Researcher: The site on this 5-formyltetrahydrofolate cyclo-ligase from Eubacteriales mixes aromatic rings and a proline with basic and acidic side chains. How does a minibinder cover the nonpolar parts while accommodating the charges beside them?

The target sequence is: MNMNNCITDKKTQRNEIRSRLQQSSPTYCYSSDQLIFQSIITLPEYQNASMIFCYVSVKKEVDTRRLLKQAWADGKRTAVPRCIDKGIMEPYEITSFNDLIPGLYNIPEPAKHCPPVNLADIDFAIVPCLSCDRKRRRLGHGGGYYDRTLAKLTAPSAALCREQLLLDEVSCEEHDQSVSILITENTIYR

The starting binder, 93 residues long, is: MSKALLDAAKEAFELASKLAKNPTDDNIAAFAEYFERFVITNEEEKEEAMEALKEVFKKLGREEQLEVVKLSYKLLDPDAREFLKKLVSEVQS

Structure prediction before any mutation:
Amino acid sequence: MNMNNCITDKKTQRNEIRSRLQQSSPTYCYSSDQLIFQSIITLPEYQNASMIFCYVSVKKEVDTRRLLKQAWADGKRTAVPRCIDKGIMEPYEITSFNDLIPGLYNIPEPAKHCPPVNLADIDFAIVPCLSCDRKRRRLGHGGGYYDRTLAKLTAPSAALCREQLLLDEVSCEEHDQSVSILITENTIYR
Amino acid sequence: MSKALLDAAKEAFELASKLAKNPTDDNIAAFAEYFERFVITNEEEKEEAMEALKEVFKKLGREEQLEVVKLSYKLLDPDAREFLKKLVSEVQS
Repeated sequence: MNMNNCITDKKTQRNEIRSRLQQSSPTYCYSSDQLIFQSIITLPEYQNASMIFCYVSVKKEVDTRRLLKQAWADGKRTAVPRCIDKGIMEPYEITSFNDLIPGLYNIPEPAKHCPPVNLADIDFAIVPCLSCDRKRRRLGHGGGYYDRTLAKLTAPSAALCREQLLLDEVSCEEHDQSVSILITENTIYR
Repeated sequence: MSKALLDAAKEAFELASKLAKNPTDDNIAAFAEYFERFVITNEEEKEEAMEALKEVFKKLGREEQLEVVKLSYKLLDPDAREFLKKLVSEVQS
């Protein structure tokens, strides 16, 4: 059945990408993240946005801390995810890194005082991935959190992925969502 | 000084110590990336961040402290360069 093959393919794909990520040098990660950051801030989607929904990077994820700081310096507002239930997350506004507290597994999330943001008010969303393909199909960590959010989002979305972590073809399931833009250190895919 | 801030400062120290003992390009980049993120994340609490870093960086030898500055300087953005130089200057004073 296609469902069983797809699940097996996704599990295999995640394992392959995690291995590549573990083998990626800090030099490559650092230089690629800087190029990705520079590409983001040149996008019309970024420049025209007033409210950006963005993940807070941890570990070897493509860095977003510089991007969040730049957004505030540019006079933009930002929302970051808070997990409110299994598989469900919602955007909450932060105005500084002091608005973040340690969440589950020490993953930063917005503190209780942070106001919720309506998805309809988001102008540009930046979402995490393990991998992506050149048709902008996203391979996530496997919880469905971002697929559910992407399905409801009307604003353009971007995935940030290092070139060495791209797949030729992400294994897809019925409810999987692609992003509007894929950004690598080499190329912007629309 | 929060536990989270001190733990973050300890990570910067561990990357600096690894860099000083084994100055490969990868170790330099790892320290530079982390230190920049530390500075950006704590920009609104710079004095507390400096005190947390001083607590841990004083455990490096003086030559190691200078070597960390020398090796990472070209990779660091200007704000992180100045913060690192100030840190080492204050630890050594």

Modeller: The structures here are computed, and every effect on binding is a prediction drawn from them, not a measurement.

Researcher: What happens with A32I, in the binder's second helix?

Modeller: Computed binding goes down sharply. A32 has no steady contact with the target, and the isoleucine variant cannot be placed reliably, so contacts do not explain the loss. A larger side chain may disturb how this helix sits. The start remains the baseline.

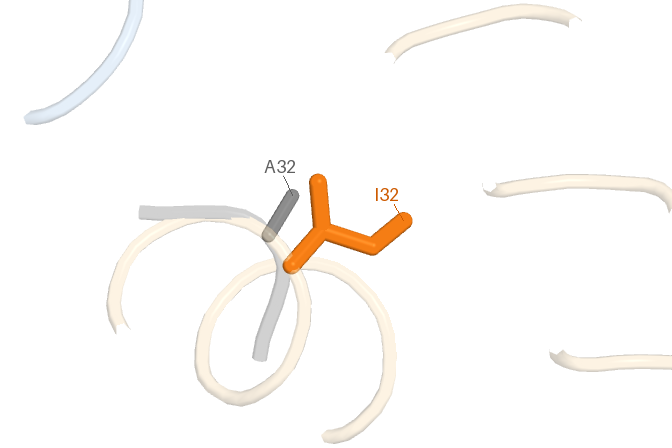
A32I is overlaid on the earlier pose, with the old side chain gray and the new one orange; target residues, blue in these close-ups, are too distant to appear here. Here and below, any dashes link polar atoms that lie close in one sampled model; the text counts only contacts that most of the models share.

Researcher: And T41I, further along that helix?

Modeller: It is expected to be a much weaker binder. T41 hydrogen-bonds to the target's R65 and rests against its F97. Isoleucine keeps the branched shape but lacks the hydroxyl, and no dependable bound arrangement emerges. The small polar side chain may matter here, and it stays.

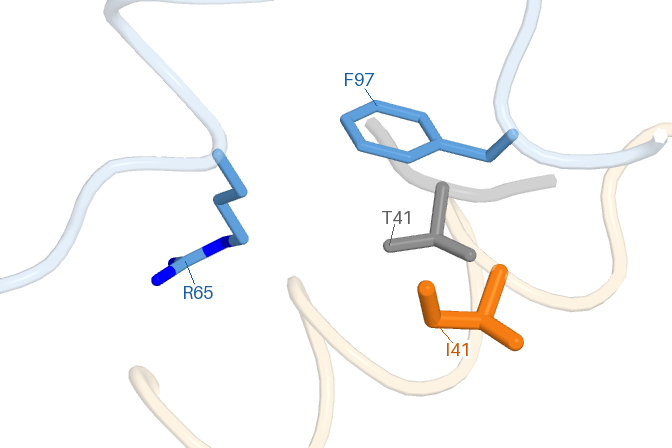
T41I is shown with target residues R65 and F97.

Researcher: What about T41L together with L75W, in the fourth helix?

Modeller: That pair ranks far lower and is dropped. Leucine cannot make threonine's hydrogen bond to target R65, while tryptophan adds bulk where the binder's backbone hydrogen-bonds to target Y30. The modelled complex is uncertain, and either mutation could be responsible.

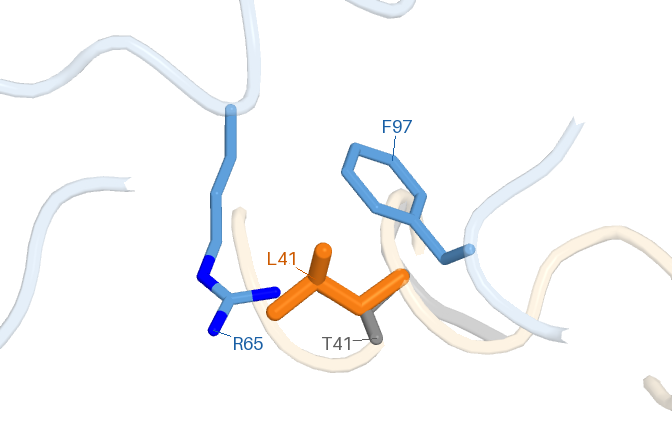
T41L is overlaid on the earlier pose beside target R65 and F97.

Researcher: How does D25P, early in the second helix, fare?

Modeller: Computed binding goes up greatly, and this variant becomes the baseline. Proline keeps the backbone hydrogen bond that aspartate makes to target T27. Elsewhere, binder I40 gains packing against target R65, and binder D79 forms a salt bridge with target K69. Proline restricts the backbone and often suits a helix's first turn, so it may steady the helix that presents most of the interface.

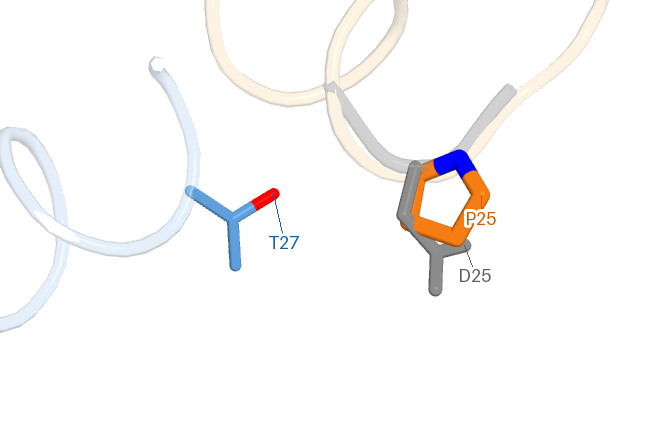
D25P is shown with target T27.

Researcher: With P25 in place, what do I40L and T41D do in the same helix?

Modeller: Together they are predicted to impair binding severely. In the baseline, I40 lies against the target's R65, R66, K69 and F97, and T41 hydrogen-bonds to that same arginine. Moving the branch point at 40 and adding a charge at 41 leaves no trustworthy placement. Their effects cannot be separated, and neither is kept.

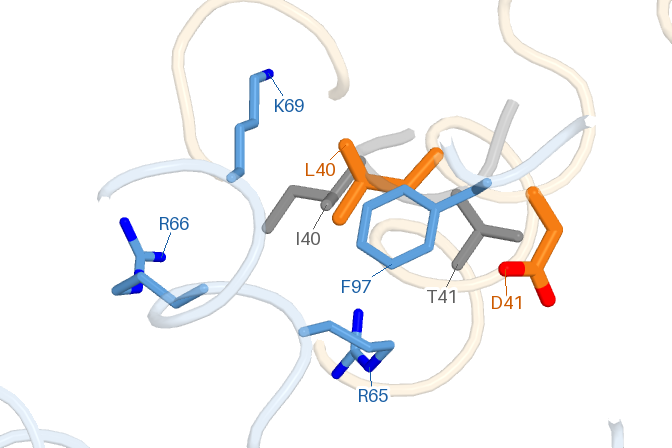
I40L and T41D appear with target R65, R66, K69 and F97.

Researcher: And I40M alone?

Modeller: It ranks far lower, so I40 stays. Arginine and lysine have long hydrocarbon stems, which together with target F97 can offer isoleucine a nonpolar seat. Methionine is also nonpolar, but longer and more flexible, and gives no convincing complex. Shape therefore seems to count along with hydrophobicity.

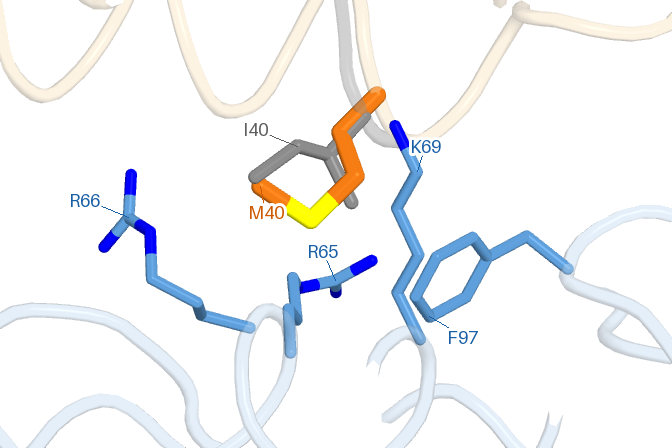
I40M is shown among target R65, R66, K69 and F97.

Researcher: What does E45K do, in the loop after that helix?

Modeller: It is predicted to improve binding and joins the baseline. E45 packs against and hydrogen-bonds to target N98, whereas lysine only grazes it, so the contacts do not account for the gain. One possibility is that reversing the charge eases repulsion in a binder loop that also holds E43 and E44.

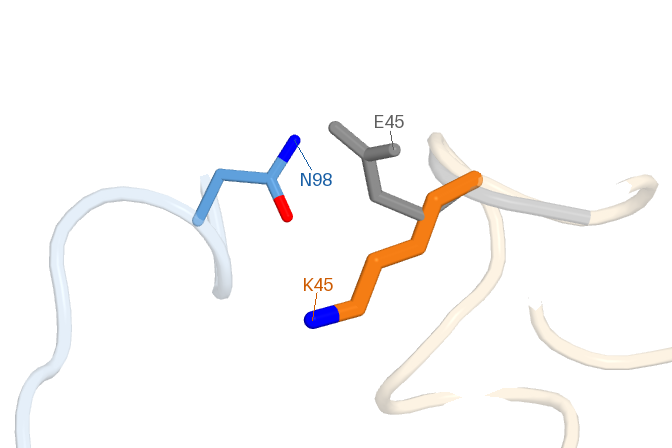
E45K is shown beside target N98.

Researcher: Back in the second helix, what about A32Y?

Modeller: Computed binding falls steeply, and alanine is retained. In this baseline A32 just brushes target Y30. Tyrosine could in principle pair with that ring, but the variant has no reliable binding geometry. As with isoleucine, added bulk is a plausible cause.

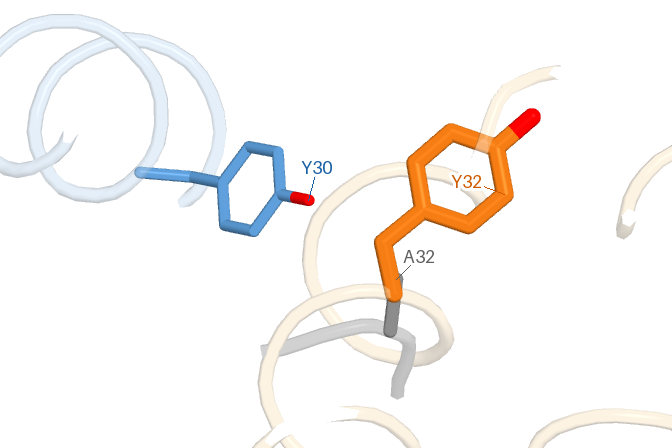
A32Y appears with target Y30.

Researcher: And A32M?

Modeller: This is expected to be a much weaker binder too, and is set aside. Like alanine, methionine hardly reaches target Y30, but other contacts change. Binder E36 loses packing on target Y30, and binder E43 loses its salt bridge to target K69. Target R65 gains packing from binder T41 and loses it from I40. All three larger residues at 32 fare badly, which suggests that the helix needs a small one there to seat properly.

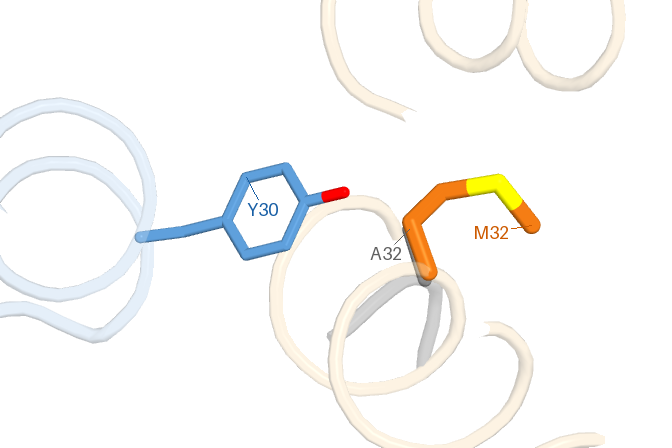
A32M is shown near target Y30.

Researcher: What comes of E33S with E36N, both in the second helix?

Modeller: The pair ranks far higher and is carried forward. Both glutamates pack against target Y30, and E36 also hydrogen-bonds to it and forms a salt bridge with target R66. Serine and asparagine keep only glancing contacts. However, E33 sits near the like-charged target D63, and serine removes that repulsion. An unfavorable approach between binder R37 and target R65 also disappears. Relief of charge conflicts may outweigh the lost contacts, though neither mutation can be credited alone.

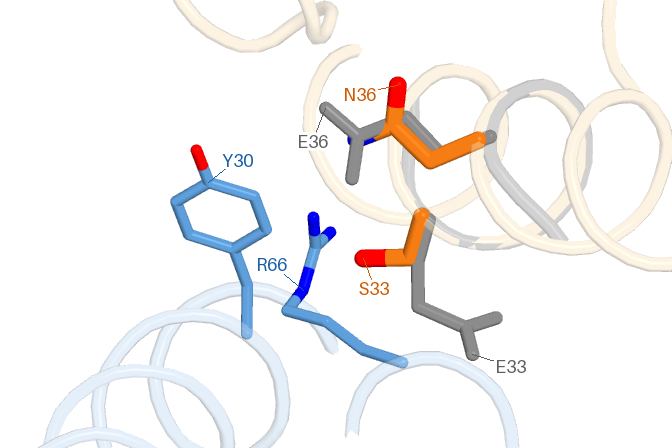
E36N and E33S are shown with target Y30 and R66.

Researcher: How about D26T, next to the binder's new proline?

Modeller: It is predicted to impair binding greatly, so D26 stays. The aspartate lies against target P26 and hydrogen-bonds to both the backbone and side chain of target T27. Threonine holds no steady contact, and the binder shifts. Its A29, A30 and R37 lose packing on target T27, P26 and D63, respectively, and R37 again approaches target R65, although binder D77 gains a hydrogen bond to target Y30. The carboxylate appears to anchor this end of the helix.

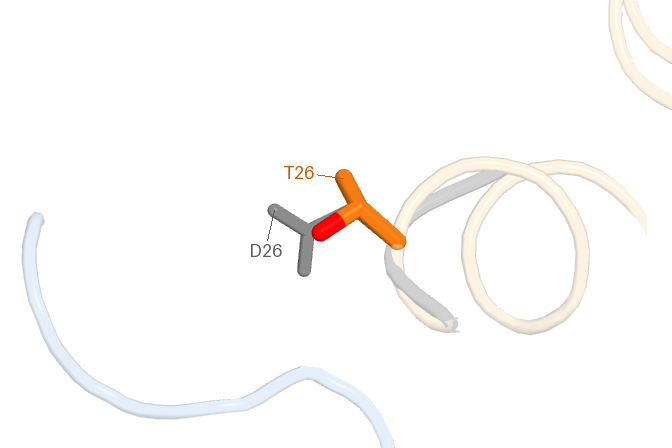
D26T is shown with the old binder overlaid on the new pose and no target residue near enough to draw.

Researcher: What does I40V do?

Modeller: Computed binding goes down, and isoleucine is kept. Valine has the same branching with one carbon fewer. It still meets target R65, K69 and F97 but no longer packs against target R66, which also loses its salt bridge to binder D77. Isoleucine's extra reach seems useful.

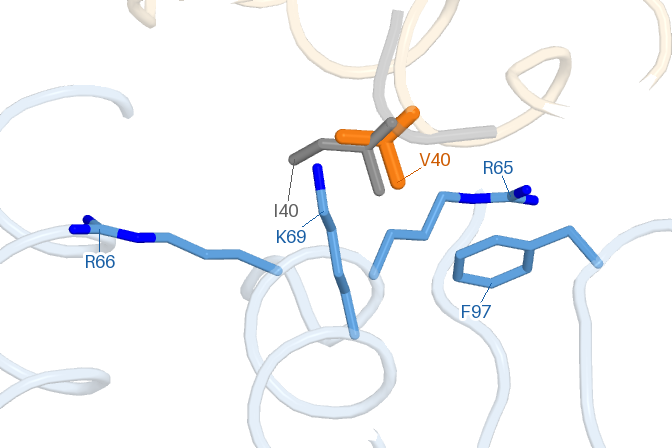
I40V appears with target R65, R66, K69 and F97.

Researcher: And A12V, in the first helix?

Modeller: It ranks about the same, so the baseline stands. Neither residue has a lasting contact with the target, and the extra bulk is apparently tolerated.

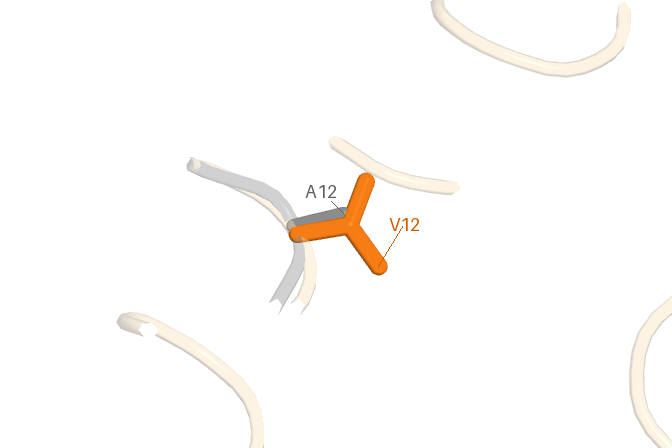
A12V is shown with no target residue close enough to draw.

Researcher: What about N22D, in the loop before the second helix?

Modeller: Computed binding is essentially unchanged, and the mutation is not adopted. Neither the amide nor the acid steadily engages the target, which may be why the added charge matters little.

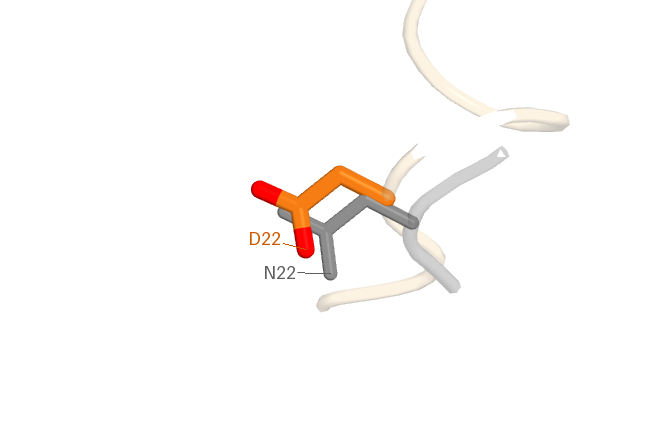
N22D is shown with no target residue in drawing range.

Researcher: How do I40L and T41D behave on the present baseline?

Modeller: Again they rank far lower and are left out. Leucine keeps target R65, K69 and F97 but loses R66. Aspartate forms a salt bridge with target R65 but gives up threonine's contact with target F97. Binder R37 also loses packing on target D63 and comes near the like-charged R65. The new salt bridge, and added packing of binder E44 on target N98, apparently cannot offset a poorer fit.

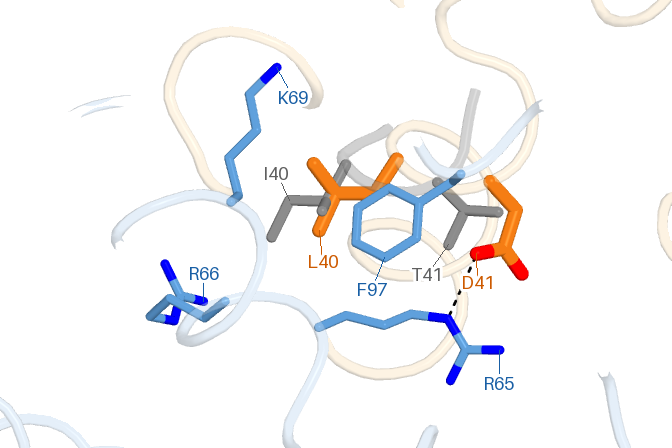
I40L and T41D are drawn beside target R65, R66, K69 and F97.

Researcher: What happens with S33G?

Modeller: Predicted binding holds about level, and serine stays. Both residues only skim target Y30, so the serine hydroxyl seems to contribute little.

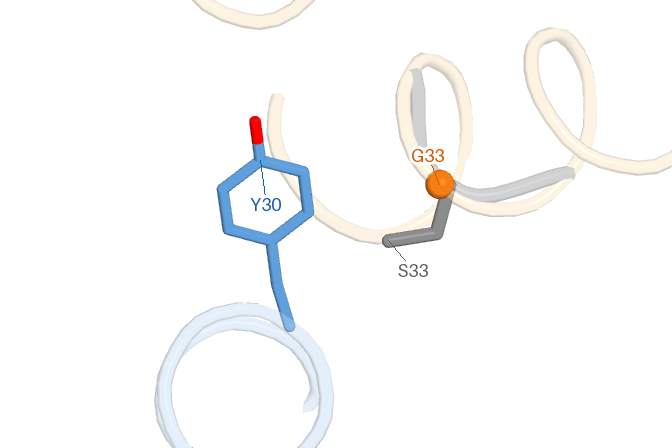
S33G is shown with target Y30.

Researcher: And S33V combined with L75I?

Modeller: That variant is expected to be a far weaker binder and is dropped. Both new residues pack against target Y30, but the backbone hydrogen bond from binder position 75 to that tyrosine is gone. Binder I40 loses target R65 and R66. Binder R37 trades packing on target D63 for a hydrogen bond to the backbone of target K59, and nears target R65. The losses at 75 and 40 may explain the fall, but neither mutation is isolated.

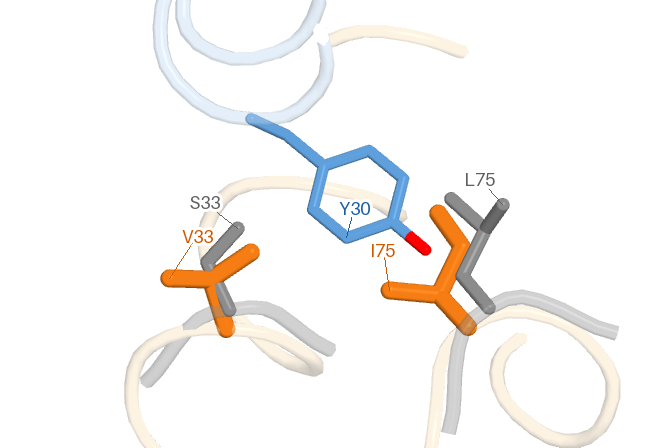
L75I and S33V appear with target Y30.

Researcher: What about S33I with the loop mutation E43W?

Modeller: The ranking barely moves, so the baseline is unchanged. Isoleucine reaches target P26, C29 and Y30, while tryptophan loses E43's salt bridge to target K69 and finds no steady partner. Binder R37 again exchanges target D63 for the backbone of target K59. A gain and a loss may cancel, or both may be small.

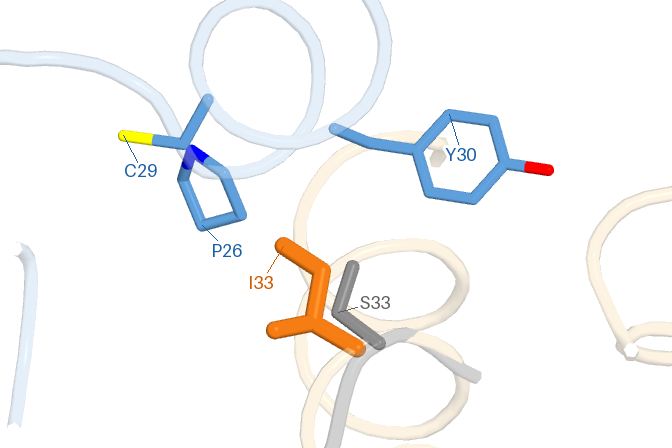
S33I is shown with target P26, C29 and Y30.

Researcher: Which design ranks highest overall?

Modeller: The one carrying D25P, E33S, E36N and E45K, which is expected to be a much stronger binder than the start and has a confidently modelled interface.

Its sequence is: MSKALLDAAKEAFELASKLAKNPTPDNIAAFASYFNRFVITNEEKKEEAMEALKEVFKKLGREEQLEVVKLSYKLLDPDAREFLKKLVSEVQS

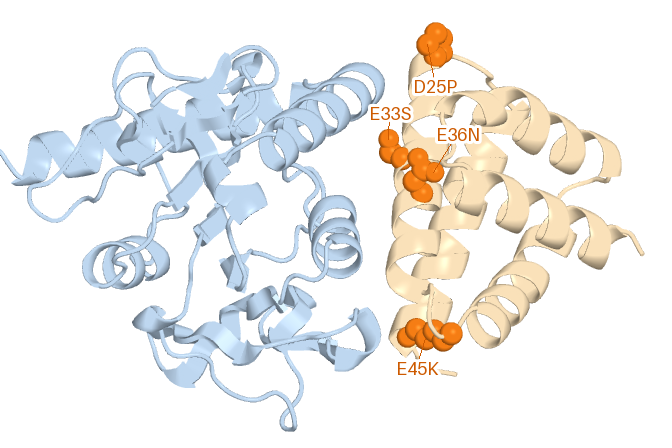
The final complex has the target in pale blue and the binder in pale orange, with side chains that differ from the start as orange spheres.

Researcher: So what does this target want from a binder?

Modeller: The predictions favor a helix held at both ends. At one end, binder P25 and D26 hydrogen-bond to target T27, while the small A29 and A30 cover target P26. At the other, isoleucine at 40 fits against target R65, R66, K69 and F97, and threonine at 41 combines a hydrogen bond to that R65 with packing on F97. Between them, binder R37 lies against target D63 and R65.

Around this helix, binder L75 engages target Y30 through packing and a backbone hydrogen bond, and binder E44 hydrogen-bonds to target S96. The binder's E43 and D79 pair with target K69, and its D77 with target R66.

The predictions also favor lysine over glutamate at binder position 45, and neutral residues over the glutamate pair at 33 and 36. They argue against enlarging A32, replacing D26 with threonine, or reshaping I40 and T41, and they suggest caution at L75, where mutations appear only in pairs. An added contact is no guarantee of better computed binding, especially when these anchors are disturbed.